# Fitting a minibinder to a peptidase M15C surface

The site posed a mixed chemical problem. It was built mostly from loops, where aromatic side chains and exposed backbone groups lay among several arginines. A binder had to cover the nonpolar patches while supplying partners for the polar groups it buried.

The target was a peptidase M15C domain-containing protein from Acidobacteriota, possibly a single domain of it.

Target sequence: MSQSLGADAVAPTRVITPPHGLDQIVTTFGNIFDYIREDHTLDPEWQAEALQQVPLPFALPLSWDRSRTVQRISCHKLLAQTCADIFLRIQSAGLQGQTTSFGGCFAFRPQRTGAKLSTHAWGIALDLNPESNAQGTAGNMNPRVVAIFKEVGFAWGGEWQGSKRDPMHFQFCTGY

The starting binder had 64 residues and three helices.

Starting sequence: MKFSDEERKKIIEELKEQLKKRFKDNDDKFDKYYKIFEALLLNADDDDFLEQMANFKNAVYYSR

Here is the predicted structure of the unmutated complex.
Amino acid sequence: MSQSLGADAVAPTRVITPPHGLDQIVTTFGNIFDYIREDHTLDPEWQAEALQQVPLPFALPLSWDRSRTVQRISCHKLLAQTCADIFLRIQSAGLQGQTTSFGGCFAFRPQRTGAKLSTHAWGIALDLNPESNAQGTAGNMNPRVVAIFKEVGFAWGGEWQGSKRDPMHFQFCTGY
Amino acid sequence: MKFSDEERKKIIEELKEQLKKRFKDNDDKFDKYYKIFEALLLNADDDDFLEQMANFKNAVYYSR
């Protein structure tokens, strides 16, 4: 709508291309590094500005206690519709039984061995079924679930090489 | 779902017990991870709290 920079009666449809590399991730999804405090904790304003709750069409059991479920996840606001579409497609394909353990979308956590900040920090990554899809293994992620994520632009960590292979992990970026 | 402060502390302690078996030889690493994780919980509503509990276990127990 040419007359409004703010609220309109009709929201525009957005098509987001997955960024390639850290500079494009920062440009696209925000400069989280401005929110990291000197004590290495995260300023909560990051979550307020960058993230959105996304309702899911079915409950996801949690990996830390699968007797508990969530029916919404926290992801980057620019991927809210994309994430909703993924789980609608999983439901429509009858694949809910292949996504039985949710390991998180937004997370801010210490970097391991390397210096890179996890893509979960931008809320652009999801971990599924970590109990059977540990890093460094082939895992058992359902190929049709993988295809659904790839169709909307996510990269799958199960295709990474060697000890970096991460079959639980999907992220909306490349080159990172 | 609405957890009291005491219910949240109980849930956190249950997870810490699970994770200390994993970090037995790396207590300093556990404390560093927990400090950052605890800061994220400070203002979390209950749904965010539950998701962050899953993320913390996954980061420590199943991934890199």

All structures and binding outcomes here were predicted by computer, and none was measured. Each variant was built on and compared with the working design, the best one up to that point.

## Helix 3 and the helix 2 flank

E51Q removed the charge from the binder's Glu51, which hydrogen-bonded to the backbone of target Ser74 and Cys105 and lay against Phe102 and Gly104. Predicted binding was weaker, and no reliable pose emerged. A carboxylate may suit these backbone groups better than an amide does.

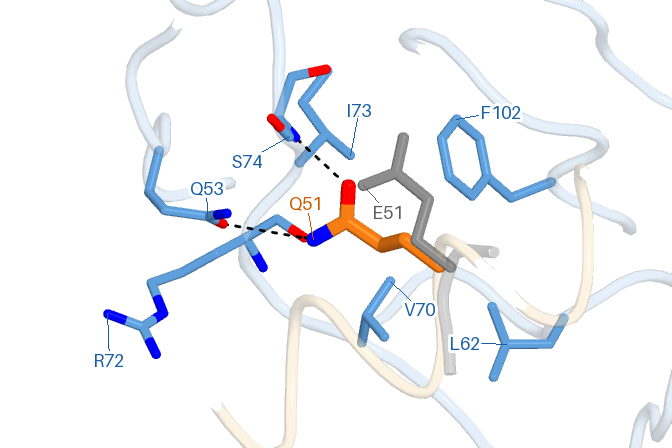
E51Q near target Arg72, Ser74 and Phe102, with the old side chain gray, the new one orange and target residues blue. The close-ups each come from a single predicted structure, whose polar contacts are dashed; some don't hold up in repeat predictions, and the text doesn't count them.

E51Q was next paired with Y33R, which replaced a tyrosine resting on target Pro110. Predicted affinity was about the same. Arg33 found no lasting partner, while Gln51 bonded to the backbone of target Arg72 and Ser74. Glutamine could therefore fit, though the contacts did not explain why it fared better in this pair.

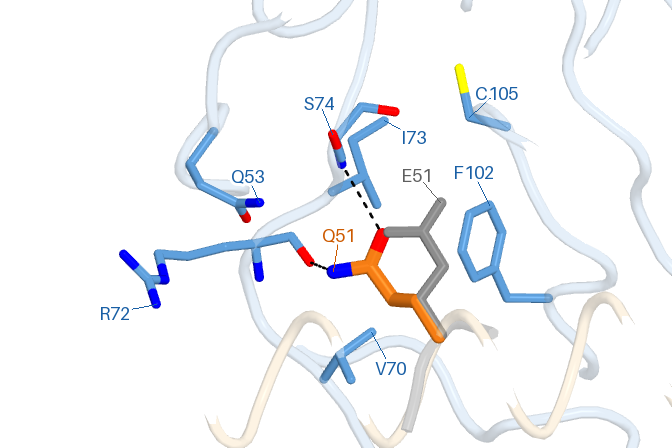
E51Q among target Val70, Arg72, Ile73 and Ser74.

D47E lengthened an aspartate salt-bridged to target Arg72, and L50D put an acid in place of a leucine touching target Leu62, Trp64 and Val70. The modelled interface held roughly level. Glu47 lost the salt bridge, but Asp50 formed one with target Arg68, which the binder's Met1 also reached. Gains and losses may have cancelled.

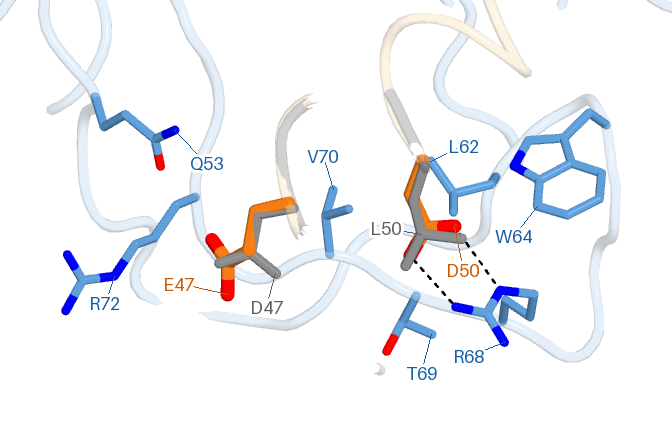
L50D and D47E beside target Trp64, Arg68 and Arg72.

D47N neutralized the same aspartate, while A54Q enlarged an alanine lying against target Gly103. This variant was expected to be a much weaker binder and had no dependable placement. Lost charge pairing or crowding against the glycine could each have been responsible.

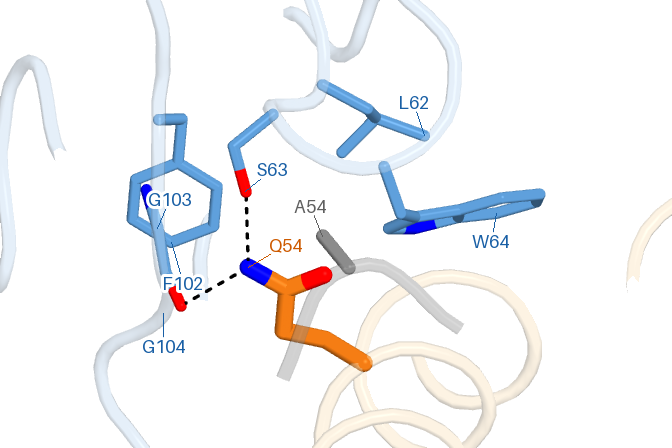
A54Q near target Phe102, Gly103 and Gly104.

L50V and K57A shortened two binder side chains that both leaned on target Trp64. Predicted affinity was far lower, with no credible pose. Uncovering the tryptophan was a plausible cause, although neither edit was tested alone.

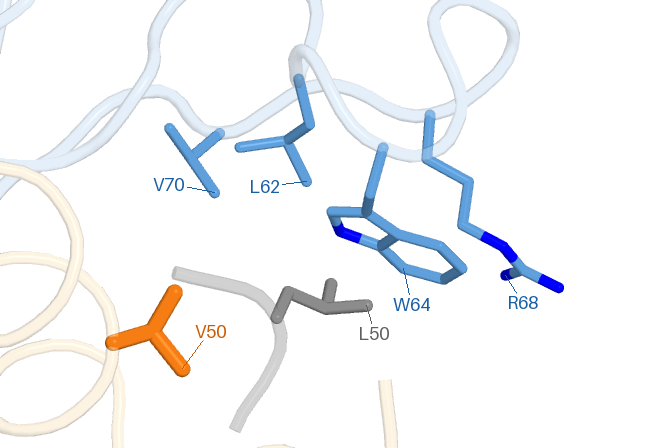
L50V, laid onto the earlier design's pose, near target Leu62, Trp64 and Val70.

## The C-terminal tail and the Pro110 loop

R64V replaced the binder's terminal arginine, which contacted target Gln135, Asp166 and His169 but sat near the like charge of Arg109. Predicted binding was essentially unchanged. Val64 still touched Gln135, and its backbone bonded to Arg109. Relief from repulsion may have offset the lost salt bridge to Asp166.

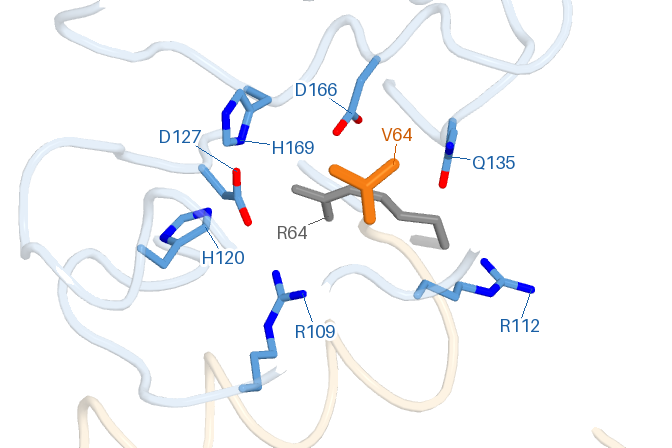
R64V near target Arg109, Gln135, Asp166 and His169.

Y33V removed the binder ring that rested on target Pro110. The modelled interface deteriorated, and the pose became uncertain. Aromatic rings stack well on proline, but arginine had been tolerated here alongside E51Q, so valine's shortness or poor fit to a helix may have mattered more.

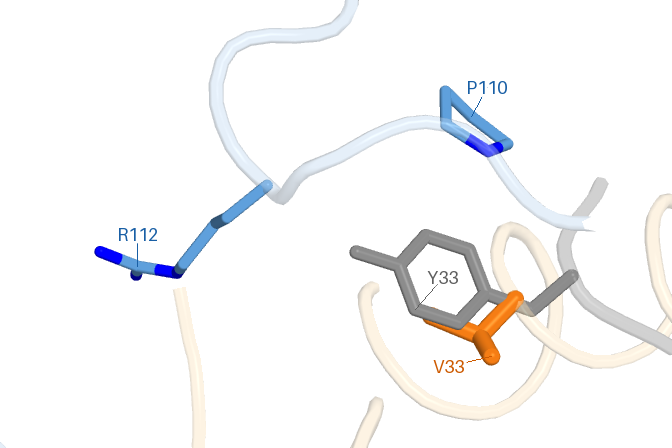
Y33V beside target Pro110 and Arg112.

S63E and R64P changed the tail together, replacing a serine that touched target Met168 and the arginine that paired with Asp166. Predicted binding was stronger, and this became the working design. Glu63 formed salt bridges with target Arg109 and Arg112, and Pro64 lay against Arg112. A more acidic, stiffer tail probably suited this basic loop, though the credit could not be divided.

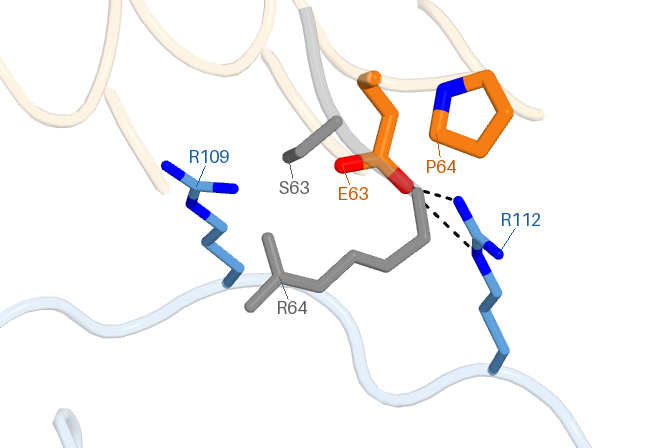
R64P and S63E near target Arg109 and Arg112, with the old binder laid onto the new pose.

## Side chains along helices 2 and 3

L50D was tried alone, at a leucine now touching target Leu62, Arg68 and Val70. Predicted affinity was much lower. Asp50 again paired with Arg68 but no longer reached Val70, and the binder's Phe37 lost contact with target Arg109. These changes did not readily explain the contrast with the earlier Asp50 variant.

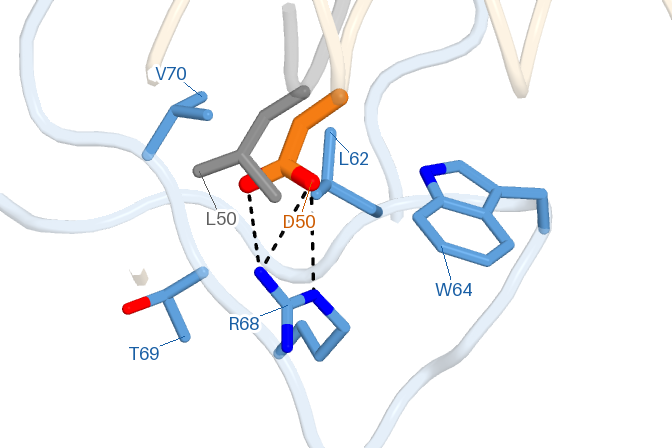
L50D among target Leu62, Trp64, Arg68 and Val70.

F3L altered a residue that only grazed target Arg68, and E51K reversed the charge of the glutamate bonded to the backbone of target Ser74, Cys105 and Phe106. Predicted binding was far weaker, and no convincing pose remained. Lysine was the likelier cause, since its ammonium group cannot accept hydrogen bonds as glutamate and glutamine can.

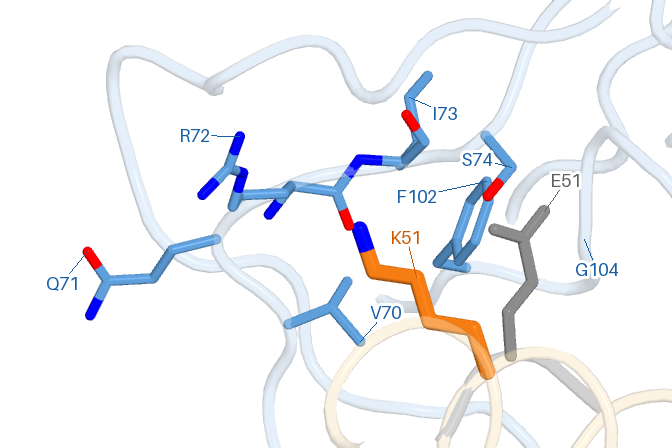
E51K, laid onto the earlier design's pose, near target Arg72, Ser74 and Phe102.

N43R and A59F enlarged two binder residues that only brushed target Pro44 and Arg109, respectively. The modelled interface improved, and both edits were carried forward. Arg43 lay on target Pro44 and hydrogen-bonded to Gln47 and the Leu42 backbone, while Phe59 covered Arg109 and Pro110. Both apparently reached surface that the shorter residues had left unused.

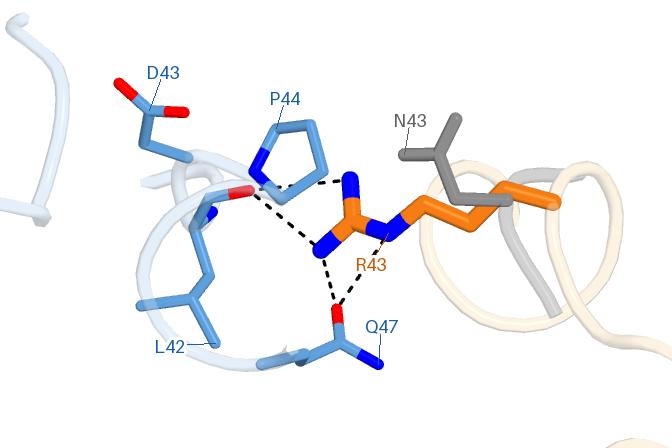
N43R beside target Leu42, Pro44 and Gln47.

D48K replaced an aspartate that hydrogen-bonded to target Gln53 and Ser74. The variant was expected to be a weaker binder. Lys48 merely touched Gln53, and the binder's Glu51 lost its bond to the target Cys105 backbone. The short acid had probably helped organize this polar cluster.

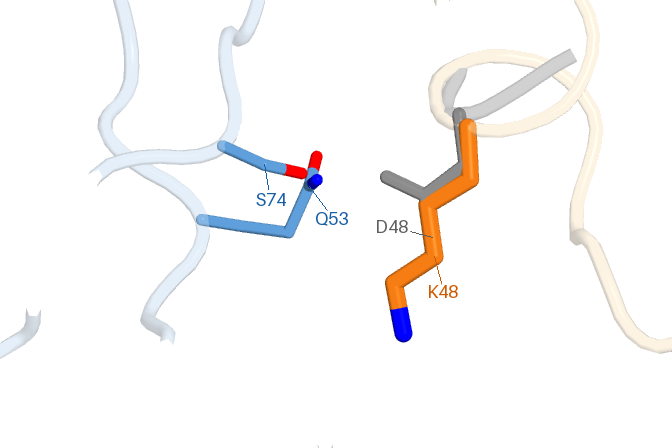
D48K beside target Gln53 and Ser74.

R43K kept the positive charge of the arginine bonded to target Leu42 and Gln47. Predicted affinity was lower. Lys43 still touched target Pro44 but made neither hydrogen bond, suggesting that arginine's broad guanidinium group supplied something that charge alone did not.

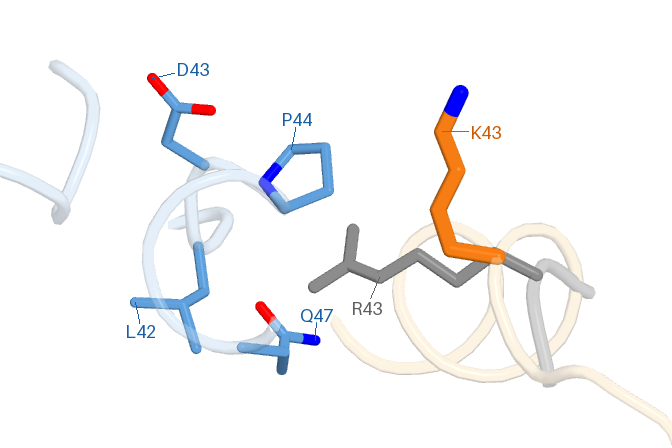
R43K near target Leu42, Pro44 and Gln47.

L50F enlarged the leucine against target Arg68 and Val70, while M53T shortened a methionine on target Leu62. Predicted binding stayed about level. Phe50 spread across target Leu62, Trp64, Asp65 and Arg68, and Thr53 scarcely reached Trp64. The ring may have made up for the smaller neighbour.

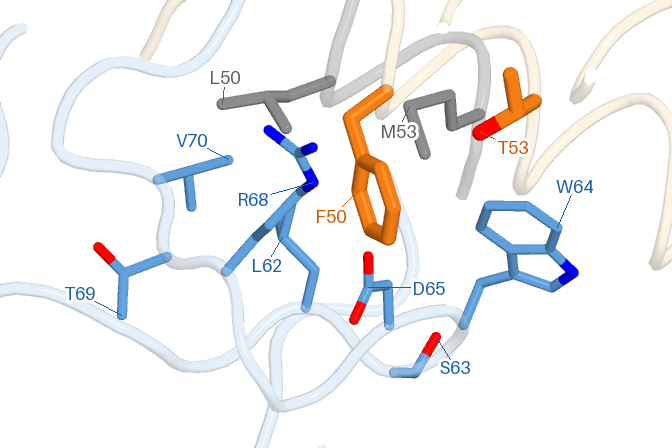
L50F and M53T around target Leu62, Trp64 and Arg68.

L40K replaced a leucine nestled against target Phe106 and Phe108, and R43K again replaced the arginine bonded to target Leu42 and Gln47. Predicted affinity was far lower, without a trustworthy pose. The drop exceeded that for R43K alone, so burying a charge against the phenylalanines probably added to the cost.

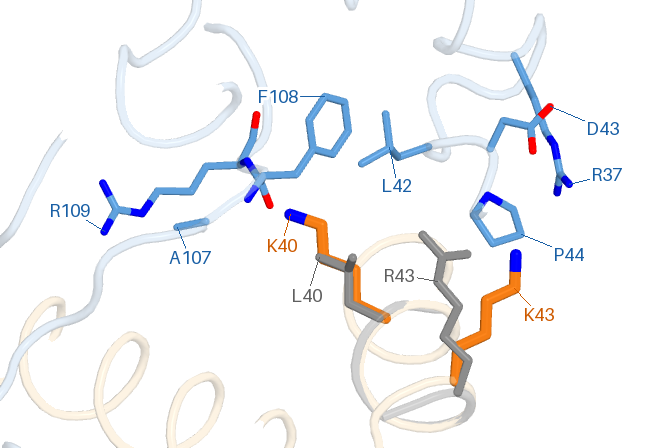
L40K and R43K, laid onto the earlier design's pose, near target Leu42, Pro44 and Phe108.

F37R replaced a ring lying on target Arg109 and Pro110, and L40M changed the leucine against target Phe106 and Phe108. The modelled interface deteriorated sharply. The binder's Arg37 sat close to target Arg109, Met40 reached only Phe106, and Phe59 lost contact with Pro110. Repulsion and poorer nonpolar contact may both have contributed.

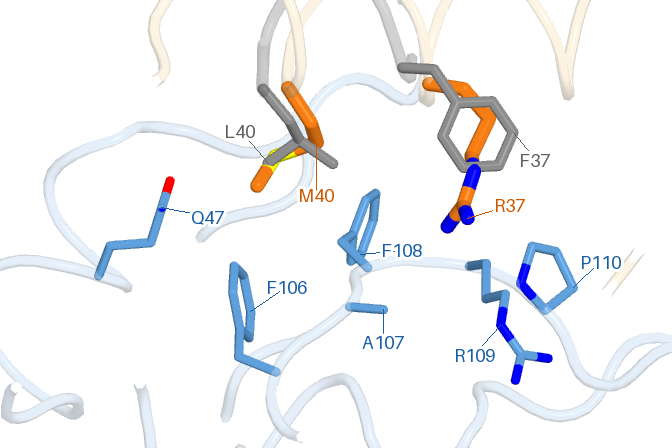
L40M and F37R near target Phe106, Phe108, Arg109 and Pro110.

## The middle of helix 3 and the rim of the site

N55G removed a side chain that touched target Ala107 and hydrogen-bonded to Arg109. Predicted binding was much stronger, and the variant became the working design. The Gly55 backbone bonded to the backbone of target Gly103 and to Arg109. Elsewhere, the binder's Glu7 paired with target Arg68, and Ile11 regained contact with Trp64. Glycine usually destabilizes a helix, but here it probably let the two backbones approach more closely.

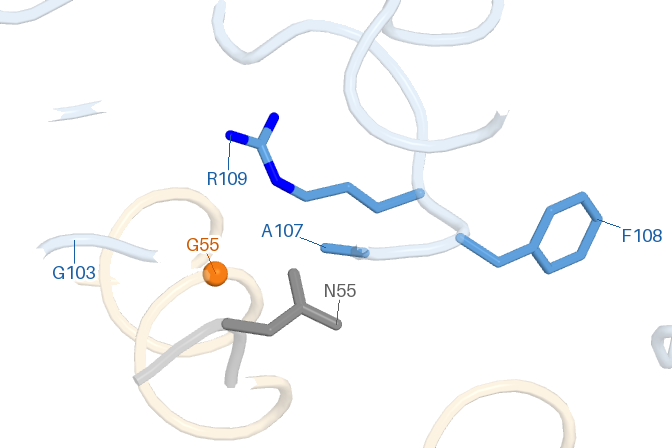
N55G beside target Gly103, Ala107 and Arg109.

F3L and L50D changed the phenylalanine skimming target Arg68 and the leucine on target Leu62, Trp64 and Val70. Predicted affinity was about unchanged. Leu3 touched Arg68, and Asp50 formed a salt bridge to it while the binder's Glu7 lost its own. Both variants that tolerated Asp50 also gained a Met1 backbone bond to Arg68, so its effect may have depended on the surroundings.

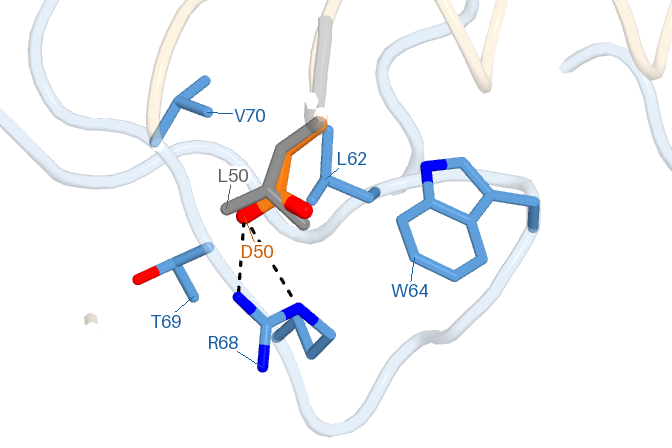
L50D near target Leu62, Trp64 and Arg68.

R43P replaced the arginine contacting target Leu42, Pro44 and Gln47, while F56H altered a residue with only slight contact to target Ala107 and Phe108. This variant was expected to be a weaker binder. Pro43 held no consistent contact, and His56 only grazed Phe108. Losing the arginine's hydrogen bonds fitted the R43K result, though proline's strain on the helix or the histidine could also have contributed.

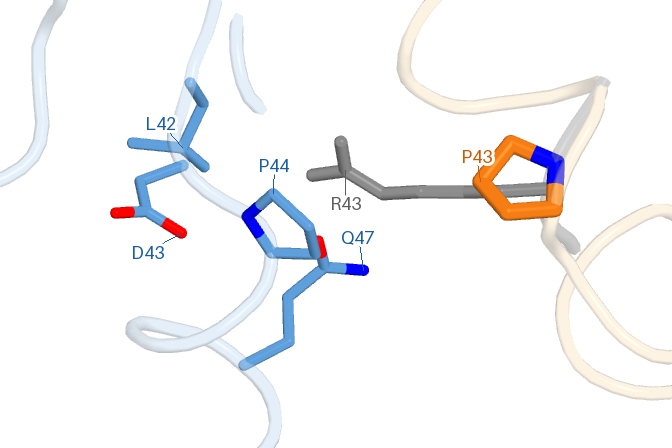
R43P beside target Leu42, Pro44 and Gln47.

## The resulting complex

The best design overall was the N55G variant, which also carried N43R, A59F, S63E and R64P. Its predicted binding was far stronger than the start's, and its interface was modelled with confidence. Glu63 and Pro64 no longer showed target contacts, leaving their lasting role uncertain.

Final sequence: MKFSDEERKKIIEELKEQLKKRFKDNDDKFDKYYKIFEALLLRADDDDFLEQMAGFKNFVYYEP

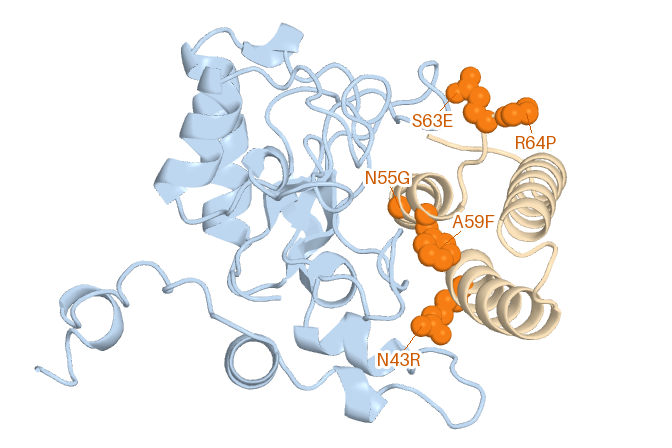
The whole final complex, with the target pale blue, the binder pale orange and side chains that differ from the start as orange spheres.

## What this target wants from a binder

The predictions favored a close approach by helix 3, with glycine at binder position 55 and possibly a small residue at 54, both facing target Gly103. They favored acids at binder positions 48 and 51 to bond with target Gln53, Ser74 and nearby backbone, although glutamine at 51 was tolerated once. On helix 2, arginine at 43 was preferred for reaching target Leu42 and Gln47.

Nonpolar contact surrounded these polar anchors, though the evidence came largely from paired edits. The favored arrangement had binder Leu40 against target Phe106 and Phe108, rings at 33, 37 and 59 around target Arg109 and Pro110, and leucine at 50 with long side chains such as Lys57 around target Trp64.

The predictions argued against lysine at binder positions 43, 48 and probably 40 and 51, against valine at 33, and against added positive charge near target Arg109. They also cautioned against trading nonpolar contact for a salt bridge: Asp50 paired with target Arg68 every time, yet never raised predicted affinity.